Tuning a nanobody against a YkgJ family protein

The starting design is a 122-residue nanobody that lays its three CDR loops against a largely helical surface. Its target is a YkgJ family cysteine cluster protein from Thermoprotei, possibly just one domain of it.

Target sequence: MVLTLEDIERITAAGYRLEEFAEYRDGFVRLRNVDGHCVFLDPATGRCRIYPVRPLGCRLYPLVYDPVRDEVLVDDLCPRADEVRRAVGDPNRYRYVMRRLLRSALRTAQVYGEALRNTYPSPKE

Starting nanobody: QVQLVESGGGLVQAGGSLRLSCAASGRSGIIISMGWFRQAPGKERDIVAAILFISFETYYADSVKGRFTISRDNAKNTVYLQMNSLKPEDTAVYYCNAETLDDDDVEVTYSWGQGTQVTVSS

Residues are numbered sequentially along each chain, not by an antibody scheme. All structures and outcomes here come from computer predictions of the interface, and none has been measured.

In CDR1, the nanobody's I30 rests on target Y94 and V97. In CDR2, I54 meets target L60, L63 and Y94, while F56 covers a patch around target V84. CDR3 runs past target L56, R59 and R100, with its E99 forming salt bridges to target R54 and R59. Each new design is made from the best design so far and compared with it.

Q: The nanobody's V106, in CDR3, lies against target L56 and R100. What does V106→L do?

A: Predicted affinity is higher, and this becomes the best design so far. Leucine keeps both partners and also reaches target E6, so the longer nonpolar side chain probably fills the space better. Nearby, nanobody L101 trades target L56 for L60 and D103 meets target V97, while nanobody I47 and A50 leave target Y51.

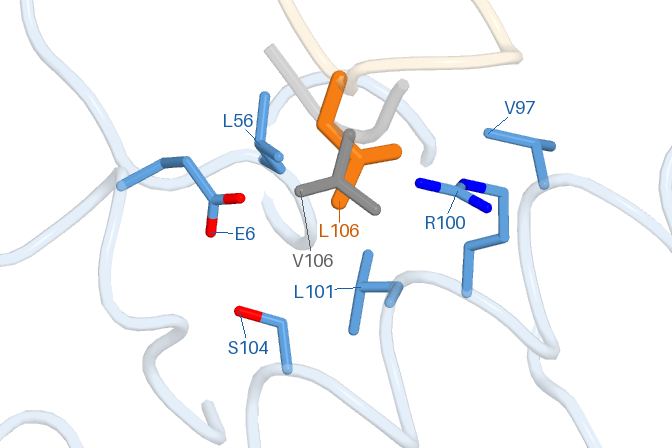
V106→L near target E6, L56 and R100, with the old side chain gray, the new one orange and target residues blue. Here and below, any dashes link polar atoms that lie close in one sampled model; the text counts only contacts that most of the models share.

Q: In CDR1, I30 touches target Y94 and V97. How does I30→P fare?

A: The calculation disfavors it. Proline holds on to Y94 but loses V97, and CDR3 gives up its new contacts with target L60 and V97. The ring has less reach and restricts the backbone, either of which could upset the fit.

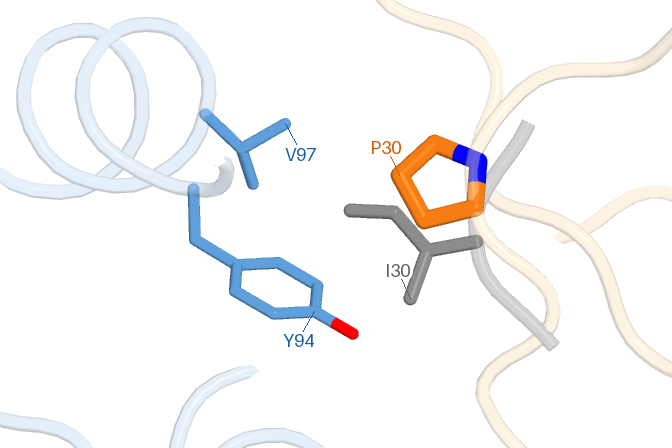
I30→P beside target Y94 and V97.

Q: What about I30→V, at the same spot against target Y94 and V97?

A: It is strongly disfavored, and no reliable binding arrangement emerges. Valine is only one carbon smaller than isoleucine, and there are no contacts to explain so large a drop.

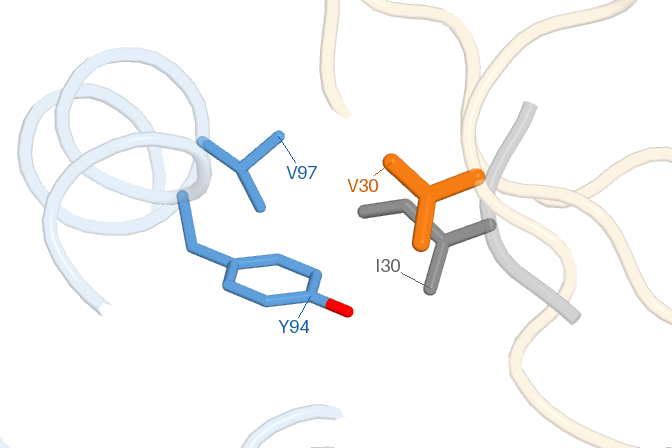
I30→V beside target Y94 and V97.

Q: The nanobody's L106 now touches target E6, L56 and R100. What happens with L106→E?

A: Predicted affinity is lower. Glutamate loses that packing, leaving a backbone hydrogen bond to R100. Nanobody E99 also loses its salt bridge to target R54, and E107 sits near the like-charged target E6. A carboxylate seems a poor substitute for leucine's oily surface, even with an arginine close by.

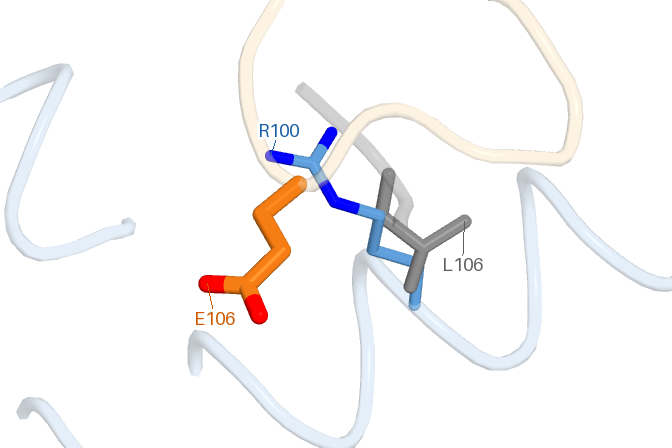
L106→E near target R100, with the old binder laid onto the new pose.

Q: Does the opposite charge, L106→R, suit leucine's place among target E6, L56 and R100?

A: Predicted affinity is far lower, with no trustworthy model of the complex. Arginine could in principle pair with E6, but it is long and would bring positive charge close to R100, which may be the trouble.

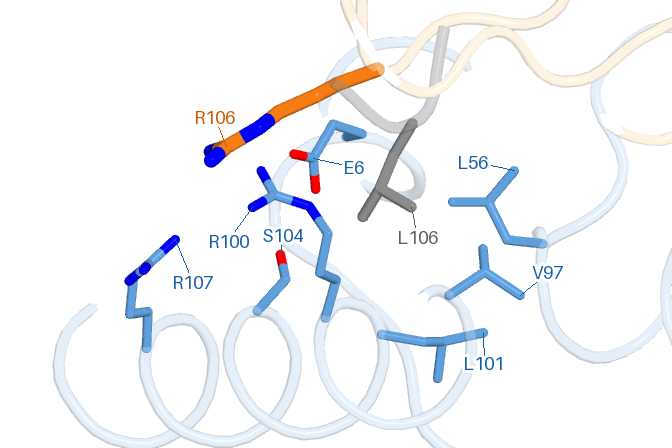
L106→R laid onto the earlier design's pose, near target E6, L56, R100 and R107.

Q: In CDR3, E99 forms salt bridges with target R54 and R59. What does E99→Y do?

A: The calculation strongly disfavors it and cannot place the nanobody with confidence. Tyrosine is bulkier and uncharged, so the likely cost is leaving those arginines without their acidic partner.

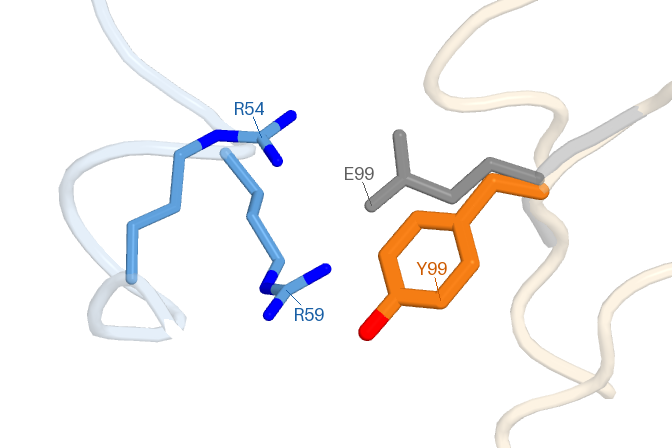
E99→Y laid onto the earlier design's pose, beside target R54 and R59.

Q: In CDR2, I54 touches target L60 and L63, S55 grazes target Y61, P62, R80 and V84, and Y59 lies on target R47. What if these change along with E99, the partner of target R54 and R59, in I54→L/S55→N/Y59→N/E99→D?

A: Predicted affinity falls sharply, and the binding position is left uncertain. Aspartate keeps the charge but may be too short for the arginines, and leucine branches differently from isoleucine. No one change can be blamed.

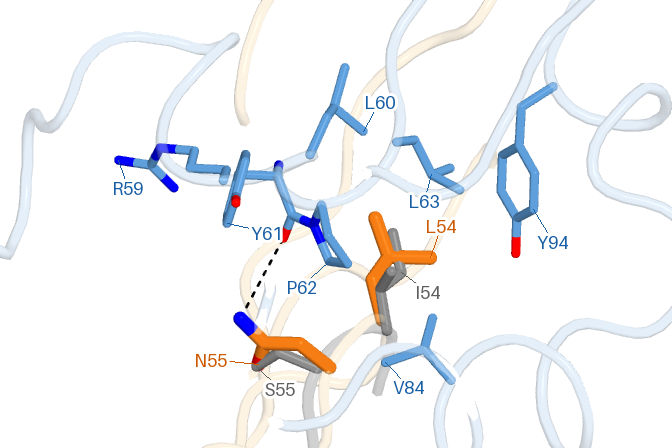
I54→L/S55→N near target L60, Y61, P62, L63 and V84.

Q: How does an aromatic ring do in L106→Y, where leucine meets target E6, L56 and R100?

A: It is heavily disfavored, and no dependable complex is predicted. A broad, rigid ring with a polar tip may not fit where leucine does.

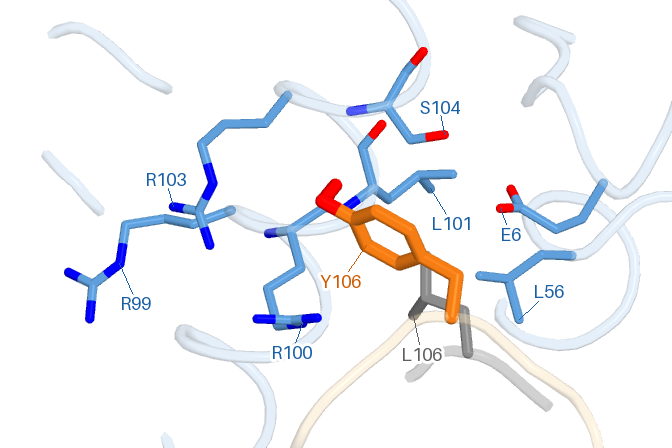
L106→Y near target E6, L56, R100 and L101.

Q: In CDR3, D103 touches target V97. What comes of D103→E?

A: The calculation favors it, so it joins L106 in the best design so far. Glutamate keeps V97 and adds target Y96. With the charge unchanged, the benefit probably comes from the extra carbon reaching further along this helix.

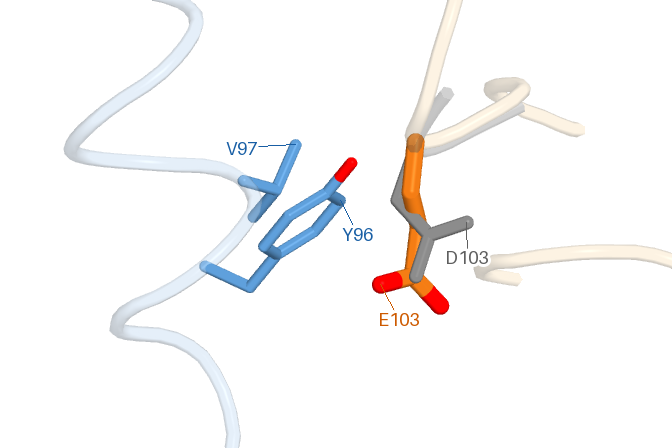
D103→E beside target Y96 and V97.

Q: Further along CDR3, V108 rests on target R59. What does V108→I do?

A: Predicted affinity is about the same, and the change is not kept. Isoleucine touches target L56 as well as R59, but an added contact does not always bring a gain.

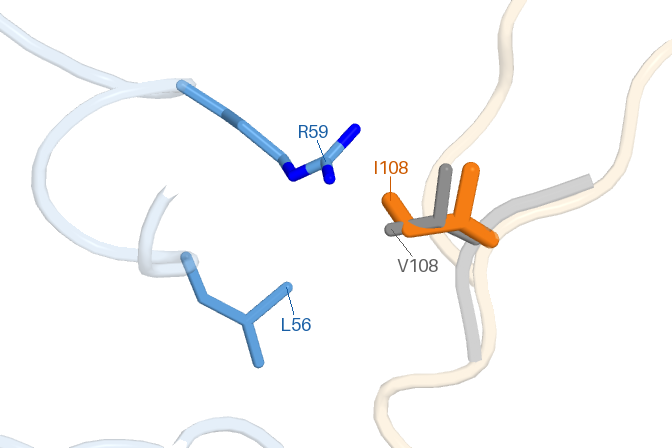
V108→I beside target L56 and R59.

Q: Can E99→W stand in for the glutamate that bridges target R54 and R59?

A: Predicted affinity is much lower, and the model finds no convincing placement. Tryptophan can stack against arginine, but as with tyrosine, a large ring apparently cannot replace the charge pairing here.

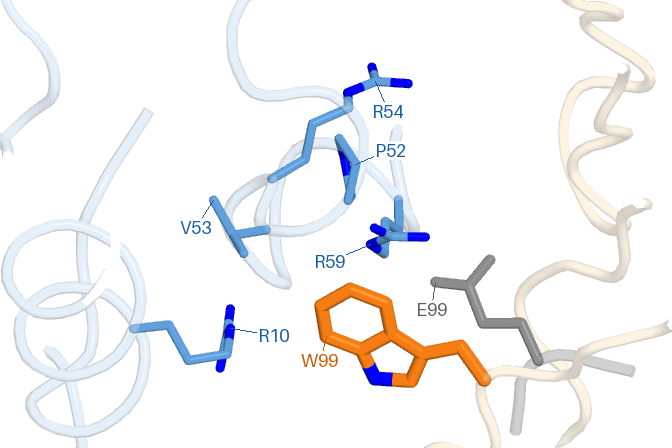
E99→W near target P52, V53, R54 and R59.

Q: In CDR2, L52 brushes target Y51 and R54, and F56 covers target E83, V84 and A87. In CDR3, L101 touches target L60, and D104 hydrogen-bonds to target Y96 and, through the backbone, R100. What about L52→W/F56→S/L101→K/D104→Q?

A: This design is strongly disfavored and yields no reliable complex. Lysine puts a charge against a nonpolar residue and tryptophan adds considerable bulk. Both are plausible causes, but their effects cannot be separated from the others.

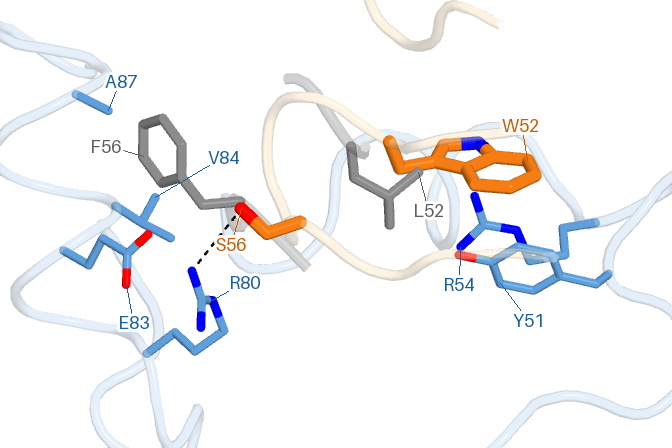
F56→S/L52→W near target Y51, R54, E83, V84 and A87.

Q: The nanobody's I30 touches target Y94 and V97, F56 covers target E83, V84 and A87, E57 grazes target R80, and D104 bonds to target Y96 and R100. How does I30→V/F56→E/E57→V/D104→Q fare?

A: Predicted affinity is essentially unchanged, so the best design so far stands. Nanobody E56 retains only target A87, V57 settles on R80, and Q104 keeps the hydrogen bonds while also leaning on Y96. V30 holds both of isoleucine's partners, so its earlier poor showing seems to depend on context. Gains and losses may be cancelling out.

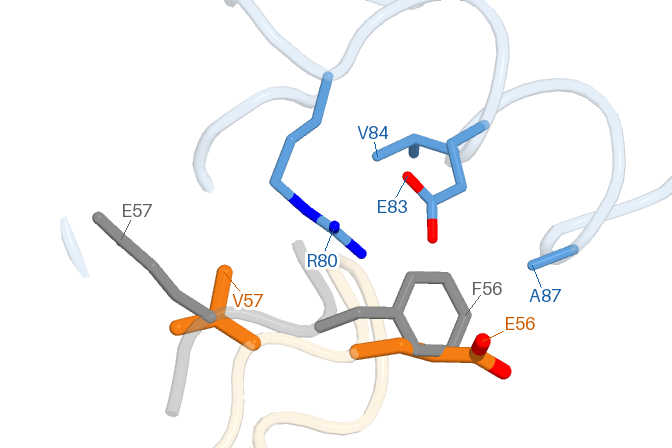
F56→E/E57→V near target R80, E83, V84 and A87.

Q: The nanobody's I32, in CDR1, and V108 both touch target R59. Its F56 covers target E83, V84 and A87, and D104 bonds to target Y96 and R100. What does I32→L/F56→Y/D104→S/V108→P do?

A: Predicted affinity drops steeply. L32 and P108 still touch R59, but Y56 keeps only A87 and S104 loses the bond to Y96. Nanobody L101 shifts from target L60 to L56, and E103 leaves target V97. Proline and serine may together disturb CDR3, though this design isolates neither.

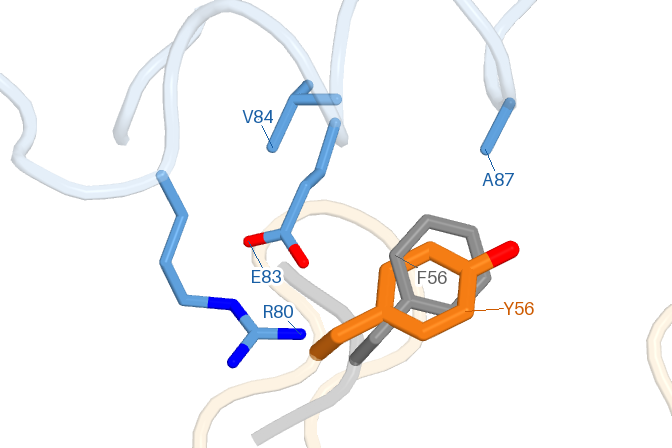
F56→Y near target R80, E83, V84 and A87.

Q: The nanobody's L52 brushes target Y51 and R54, F56 covers target E83, V84 and A87, D105 in CDR3 grazes target E6, and V108 rests on target R59. What happens with L52→N/F56→G/D105→T/V108→I?

A: Predicted affinity is higher, and all four changes enter the best design so far. N52 only skims target R59, G56 skims R80 and E83, T105 still grazes E6, and I108 adds L56. Elsewhere, nanobody I32 gains target L60, framework R72 forms a salt bridge with target E83, and framework N74 meets target A87.

Removing the phenyl ring may let the framework approach that helix, and threonine takes away a negative charge near E6. The credit belongs to the group, since only V108→I has been tried alone, and it made little difference.

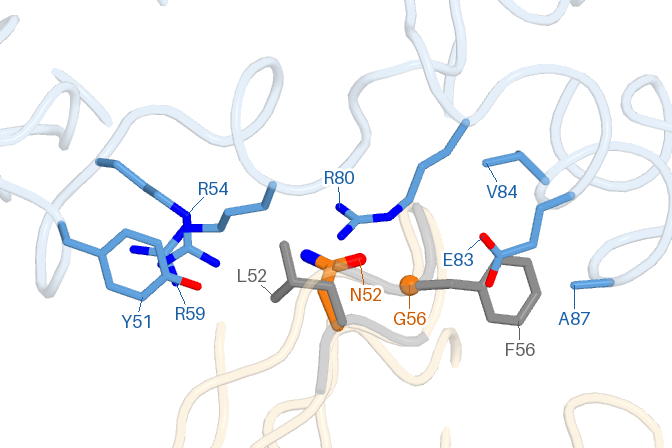
F56→G/L52→N near target R54, R59, R80, E83 and A87.

Q: In CDR1, S33 makes no consistent contact with the target. Does S33→A matter?

A: The calculation shows no real preference, and serine stays. Alanine makes no lasting contact either, which probably explains the tie.

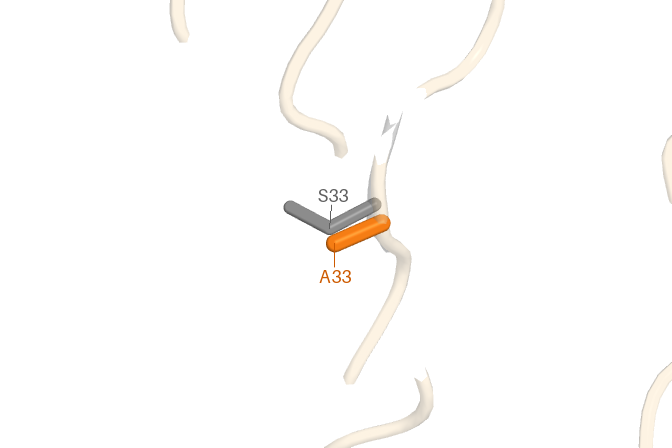
S33→A, with no target residue close enough to be drawn.

Q: The nanobody's L106 now sits among target E6, L56, R100 and L101. What does L106→Q do?

A: It is disfavored, and the nanobody shifts on the target. Glutamine lies against Y96 and hydrogen-bonds to the backbone of V97, with a backbone bond to R100 as well. Nanobody I30 loses target V97, and the R72 and N74 contacts disappear. The new polar bonds apparently do not make up for leucine's packing.

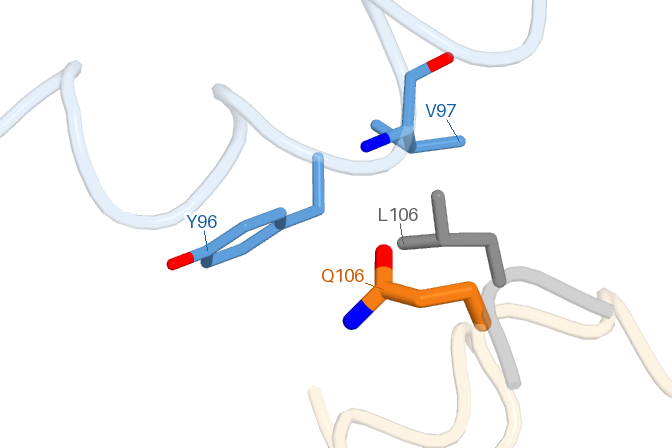
L106→Q near target Y96 and V97, with the old binder laid onto the new pose.

The best design overall carries L52→N/F56→G/D103→E/D105→T/V106→L/V108→I. The calculation favors it over the start by a wide margin, though its modelled interface is only moderately confident.

Final nanobody: QVQLVESGGGLVQAGGSLRLSCAASGRSGIIISMGWFRQAPGKERDIVAAINFISGETYYADSVKGRFTISRDNAKNTVYLQMNSLKPEDTAVYYCNAETLDEDTLEITYSWGQGTQVTVSS

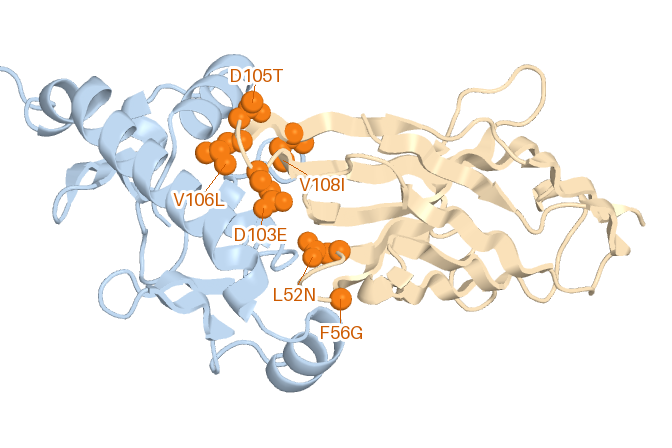
The final complex, with the target pale blue, the nanobody pale orange and side chains that differ from the start as orange spheres.

For this target, the predictions favor nonpolar side chains over L56, L60, L63, Y94 and V97, supplied by the nanobody's I30, I32, I54, L101, L106 and I108. Position 106 has the clearest preference: leucine beats valine, while glutamate, glutamine and especially arginine and tyrosine are disfavored. Isoleucine is the safer choice at 30, where proline is disfavored and valine is inconsistent.

Around that core, the predictions favor nanobody E99 facing target R54 and R59, with aromatic replacements best avoided. They prefer glutamate to aspartate at 103, against target Y96 and V97. Hydrogen bonds from nanobody D104 to target Y96 and from Y110 to target R59 round out the interface, though neither is tested alone. An aromatic ring at nanobody position 56 appears dispensable, since the best design has glycine there and meets target E83 and A87 with framework R72 and N74.